The target is an archaeal VapC9 PIN-like domain-containing protein.

Target sequence: MEQSSKVAFDTNMLLNIARFNIDVFEETGKLLGKAEFVVPRQVIQELDKLSHNGPKTRKEANVAKILIEKRHVKIVENAEKGADEALRKMAPETIIATNDKELKNSVKKLNGKVLYLRQKKKLEIC

Starting nanobody, numbered sequentially along the chain: EVQLVESGGGLVQAGGSLRLSCVASGIILSKPLVAWYRQPPGNERDWVATIFGSTTDYADSVKGRFTVSRDNAKNTLYLQMNSLEPEDTATYYCWDNYNQIWGQGTLVTVSS

Every binding outcome here is computed from predicted structures, and nothing is measured.

## Mutant 1: Y98W

Y98, in the binder's CDR3, rests against target E77 and hydrogen-bonds through its backbone to target K74. Y98W leaves the nanobody a weaker predicted binder, so the starting design remains the template, the best design so far and the base for the next mutation. The mutant has no reliable placement on the target. The larger indole may be hard to fit beside the target strand.

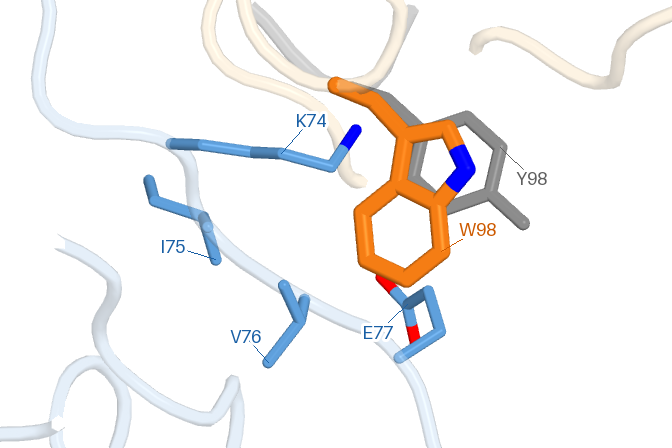
Y98W overlaid on the template's pose, with the old side chain in gray, the new one in orange, and target K74, I75, V76 and E77 in blue. Here and below, any dashes link polar atoms that lie close in one sampled model; a bond that most other predictions lack is treated as absent in the text.

## Mutant 2: Y98P

Y98P replaces the same tyrosine, next to target K74 and E77, with a small ring that restricts the backbone. With Y98P in place, predicted binding rises, and this mutant becomes the template. P98 only grazes target K74, I75 and E77, and the backbone hydrogen bond is gone, so the contacts do not explain the gain. Proline may hold CDR3 in a shape that suits the target.

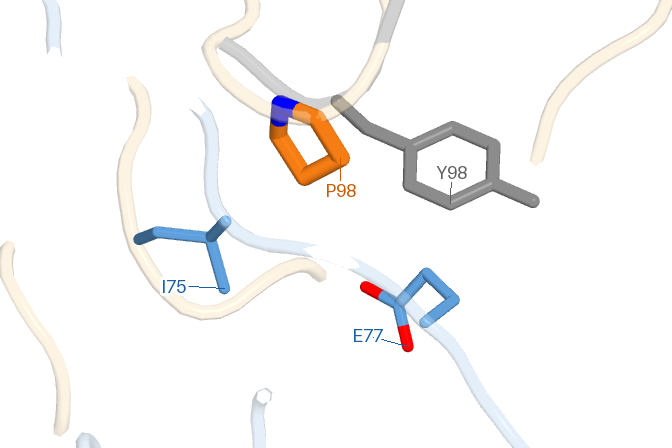
Y98P beside target I75 and E77.

## Mutant 3: L33F

Binder L33, in CDR1, lies against target E69 and I75. On this prediction, L33F would make binding much weaker, and the template keeps its leucine. No dependable complex emerges. A likely reason is that the rigid phenyl ring needs more room than exists between the target helix bearing E69 and the strand bearing I75.

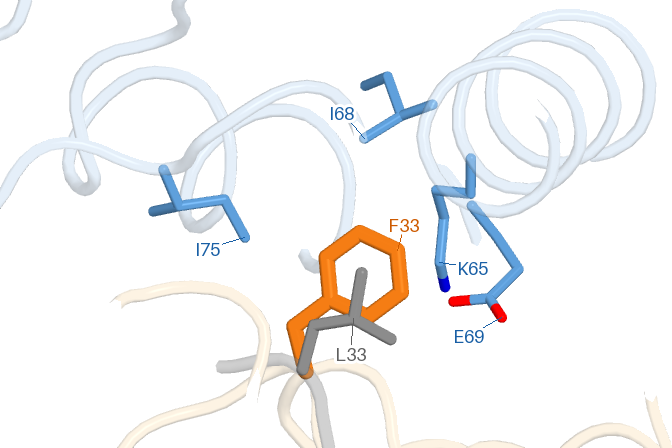
L33F with target K65, I68, E69 and I75.

## Mutant 4: G53L

G53, in the binder's CDR2, has no side chain and makes only a glancing contact with target D48. G53L yields a stronger predicted binder and joins Y98P in the template. The leucine settles against I44, Q45 and D48 on a target helix, while binder S54 loses a backbone hydrogen bond to target D48. Covering this helix surface, including the nonpolar I44, probably outweighs that loss.

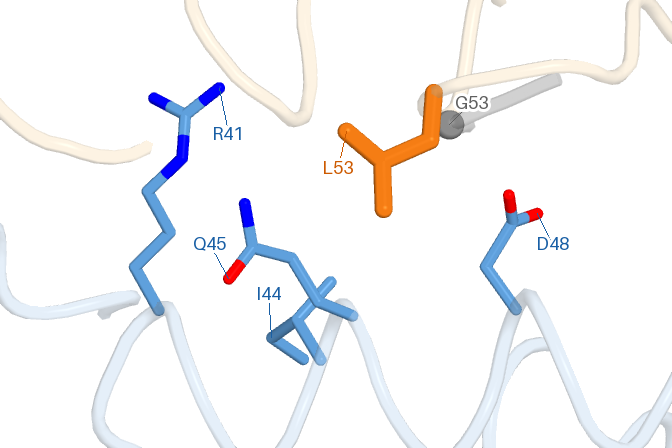
G53L with target R41, I44, Q45 and D48.

## Mutant 5: L33S

L33S puts a small polar residue in place of the CDR1 leucine that touches target E69 and I75. With this mutation, modelled binding rises sharply, and the template now carries L33S+G53L+Y98P.

S33 hydrogen-bonds to target E69. Binder framework residue Y37 now also meets that glutamate, bonding to both its side chain and its backbone. In exchange, binder W47 loses its hydrogen bond to target E69, binder F52 its contact with target I44, and binder Q100 its bond to the backbone of target H72. Serine appears to make room for the carboxylate and give it a polar partner, which leucine cannot be.

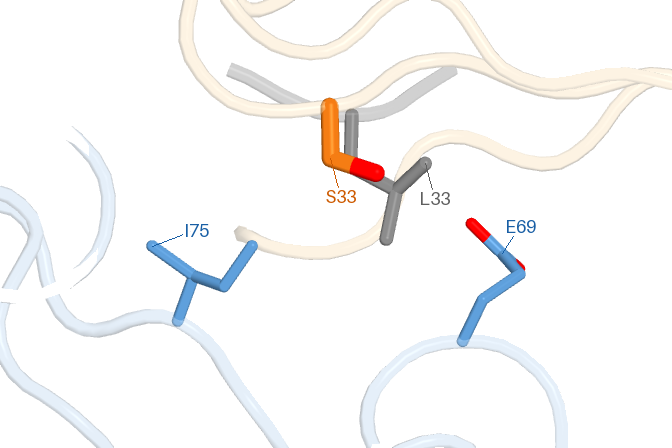
L33S beside target E69 and I75.

## Mutant 6: F52E

In the template, the ring of binder F52 in CDR2 leans on target K65. F52E is predicted to make binding far weaker and is not kept. The mutant cannot be placed with confidence. Although glutamate could in principle pair with the lysine, it removes a broad nonpolar surface and brings negative charge near target D48 and E69. Either effect could be responsible.

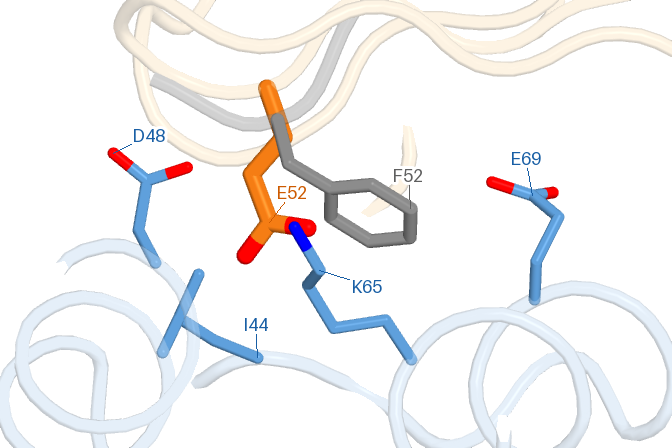
F52E overlaid on the template's pose, with target I44, D48, K65 and E69.

## Mutant 7: P98I

Binder P98 now sits against target I75 and E77. P98I leaves the design a weaker binder in the prediction, so proline stays. Isoleucine keeps both contacts and restores the backbone hydrogen bond to target K74. However, binder P32 loses touch with target R41 and E77, and binder Y37 loses its hydrogen bond to target H72. These remote losses suggest that proline helps seat the binder as a whole.

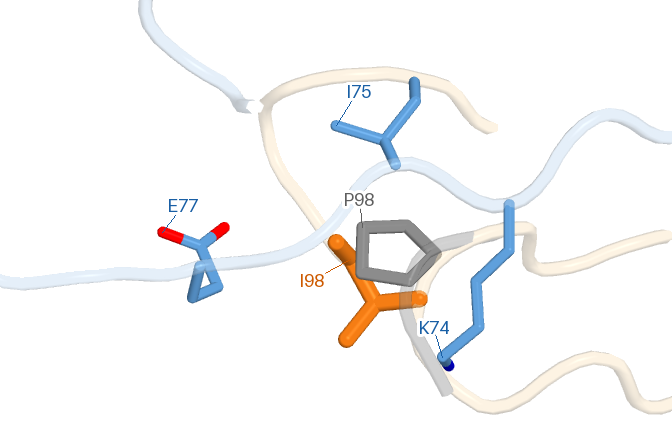
P98I with target K74, I75 and E77.

## Mutant 8: F52R

F52R swaps the binder phenylalanine that contacts target K65 for a long, positively charged side chain. With F52R in place, computed binding falls steeply, and the template is unchanged. There is no trustworthy pose to inspect. Repulsion from target K65 is plausible, but since both charges fare badly here, the simpler inference is that the position needs a nonpolar side chain.

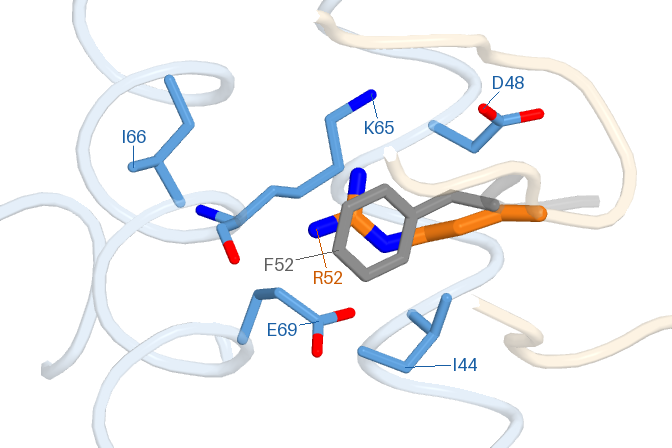
F52R overlaid on the template's pose, with target I44, D48, K65, I66 and E69.

## Mutant 9: N97Y

N97, in the binder's CDR3, hydrogen-bonds to the backbone of target V73 and I75 and also lies against I75. On this prediction, N97Y would weaken binding greatly, so asparagine is retained. The mutant's position on the target is uncertain. An asparagine amide can both donate and accept hydrogen bonds along a strand edge, and the much larger tyrosine probably cannot reproduce that geometry.

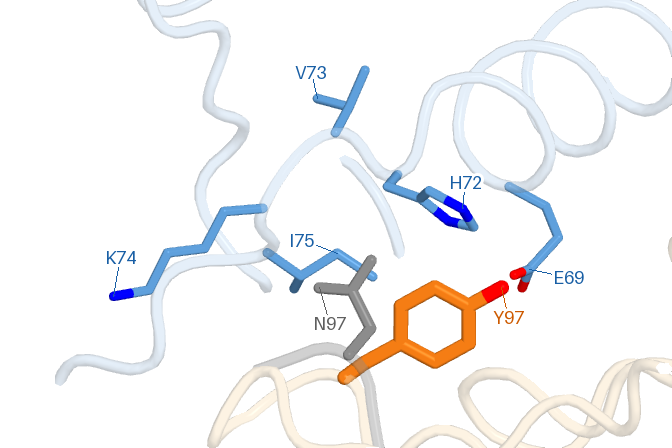
N97Y overlaid on the template's pose, with target E69, H72, V73, K74 and I75.

## Mutant 10: T55I

Binder T55, in CDR2, sits against target D48, bonds to it through both backbone and side chain, and also hydrogen-bonds to target K65. T55I leaves a far weaker predicted binder and is dropped.

Isoleucine touches only target H52. Binder P32 also parts from target E77, and binder W47 from target I66 and K70, although binder Q100 regains its bond to the backbone of target H72. The threonine hydroxyl seems to anchor CDR2 between two charged residues, which a hydrocarbon cannot do.

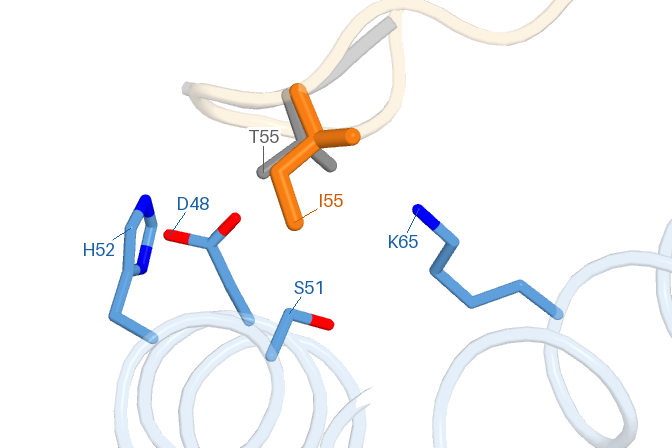
T55I with target D48, S51, H52 and K65.

## Mutant 11: Q100D

Q100, in the binder's CDR3, lies along target K74. With Q100D in place, predicted binding falls a long way, and glutamine stays in the template. No convincing complex is modelled, so contacts cannot explain why an acid does so poorly beside a lysine. Aspartate may be too short to keep the packing, and may pay to shed water without forming a good salt bridge.

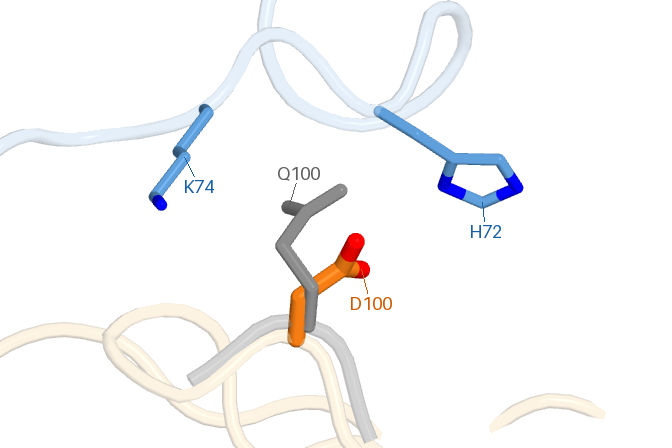
Q100D overlaid on the template's pose, beside target H72 and K74.

## Mutant 12: N97S

N97S keeps a polar side chain at the binder position that bonds to the backbone of target V73 and I75, but shortens it. The mutation is expected to make binding much weaker and is not carried forward. The prediction settles on no clear pose. With a larger and a smaller residue both disfavored, the reach and paired hydrogen bonds of the amide are probably what matter.

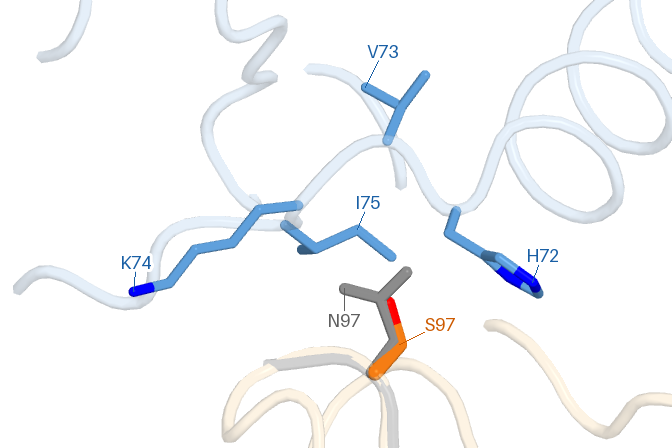
N97S overlaid on the template's pose, with target H72, V73, K74 and I75.

## Mutant 13: L53G

Binder L53 covers target I44, Q45 and D48, and L53G restores the original glycine, now alongside S33. The reversion leaves a much weaker binder in the model, so leucine remains. Glycine makes no lasting contact, and binder T55 loses its backbone hydrogen bond to target D48, while the bond from binder Q100 to the backbone of target H72 returns. Leucine likely both supplies packing and steadies the neighboring part of CDR2.

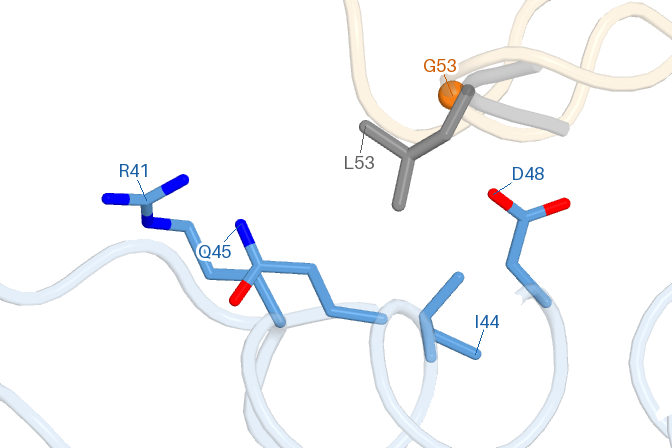
L53G with target R41, I44, Q45 and D48.

## Mutant 14: F52L

F52L exchanges the binder's aromatic contact with target K65 for a smaller aliphatic side chain. With F52L in place, predicted binding falls, and the template keeps F52.

Leucine touches target I44 and K65, and binder Q100 again bonds to the backbone of target H72. But binder S33 loses its hydrogen bond to target E69, and binder P32 and W47 lose contact with target R41 and K70, respectively. The drop is milder than with either charged residue, suggesting that nonpolar character meets part of the need and the ring's shape supplies more.

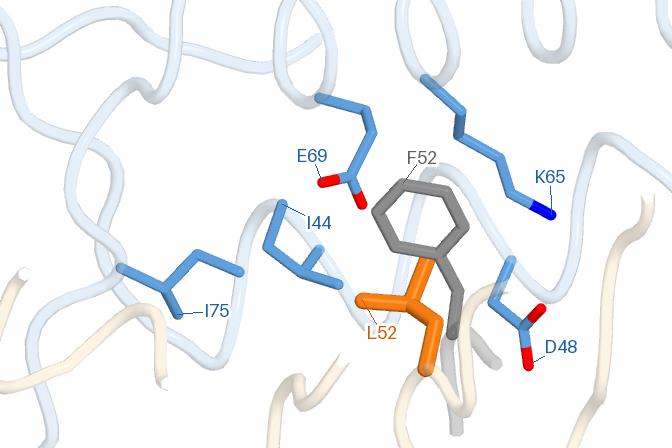
F52L with target I44, D48, K65, E69 and I75.

## Mutant 15: T50D

T50, in the binder's CDR2, touches target E69 and hydrogen-bonds to it. On this prediction, T50D would make binding far weaker, so threonine is kept. The aspartate puts a negative charge close to target E69, and repulsion in place of a hydrogen bond is the likely cause.

Binder W47 also leaves target I66 and K70, and binder S54 loses the backbone bond it makes to target D48 in the current template. Regained contacts from binder F52 to target I44 and from binder Q100 to target H72 do not compensate.

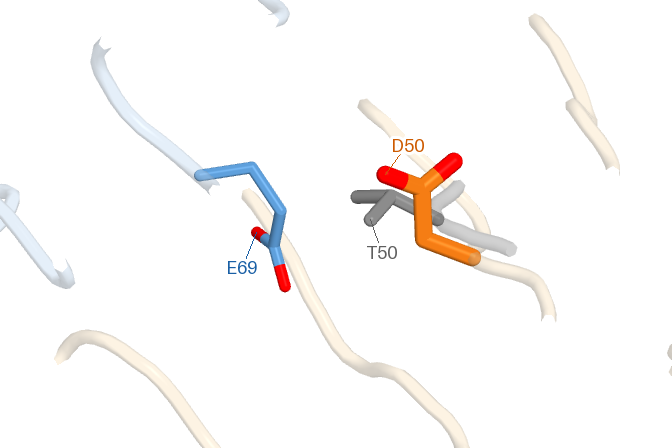
T50D beside target E69.

## Mutant 16: L53I

L53I moves the branch point of the binder side chain that rests on target I44, Q45 and D48. It leaves an about equally good predicted binder, and the template stays as it is. Isoleucine still contacts target I44 and Q45 and bonds through its backbone to target D48, while binder Y37 loses its hydrogen bond to target H72. Nonpolar bulk seems to count for more here than exact shape.

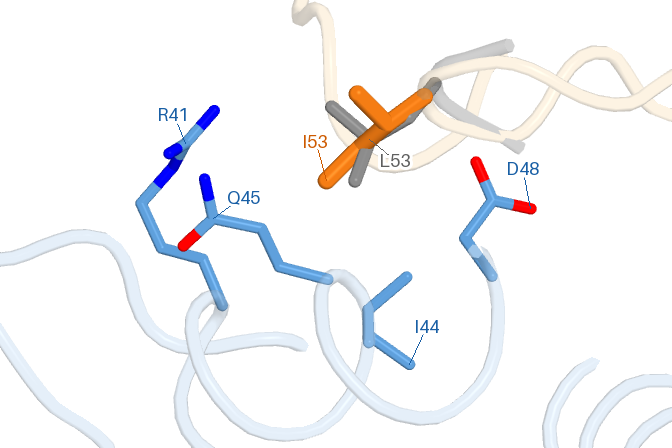
L53I with target R41, I44, Q45 and D48.

## What the target wants

The best design is L33S+G53L+Y98P, from mutant 5. It is predicted to bind far better than the starting nanobody, and its interface is modelled with confidence.

Final sequence: EVQLVESGGGLVQAGGSLRLSCVASGIILSKPSVAWYRQPPGNERDWVATIFLSTTDYADSVKGRFTVSRDNAKNTLYLQMNSLEPEDTATYYCWDNPNQIWGQGTLVTVSS

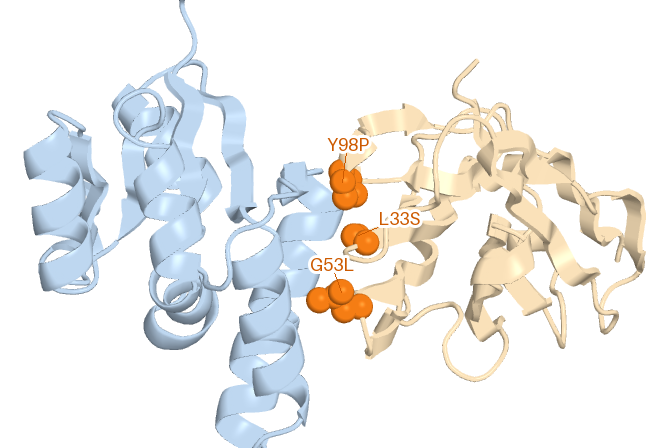
The whole final complex, with the target in pale blue, the binder in pale orange, and the side chains of L33S+G53L+Y98P as orange spheres.

Around target E69, the predictions favor neutral hydrogen-bond donors, supplied by binder S33, Y37 and T50. On the target helix bearing I44, Q45 and D48, they favor leucine or isoleucine at binder position 53, and threonine at 55 to link target D48 and K65. Phenylalanine is the best residue tried at binder position 52, against target K65.

Along target V73 to E77, the predictions favor binder N97 for its bonds to the target backbone, proline at 98 and glutamine at 100. The final model also has a salt bridge from binder D57 to target K65, and packing from binder P32, W47, W95 and W102, though no mutation tests these.

The predictions argue against a bulky ring at binder position 33, an acid at 50 or 100, either charge at 52, glycine at 53, a nonpolar residue at 55, and loss of the amide at 97. Charged as this site is, every added charge tried lowers predicted binding sharply, and the favored side chains are neutral ones that fit its shape and satisfy its hydrogen bonds.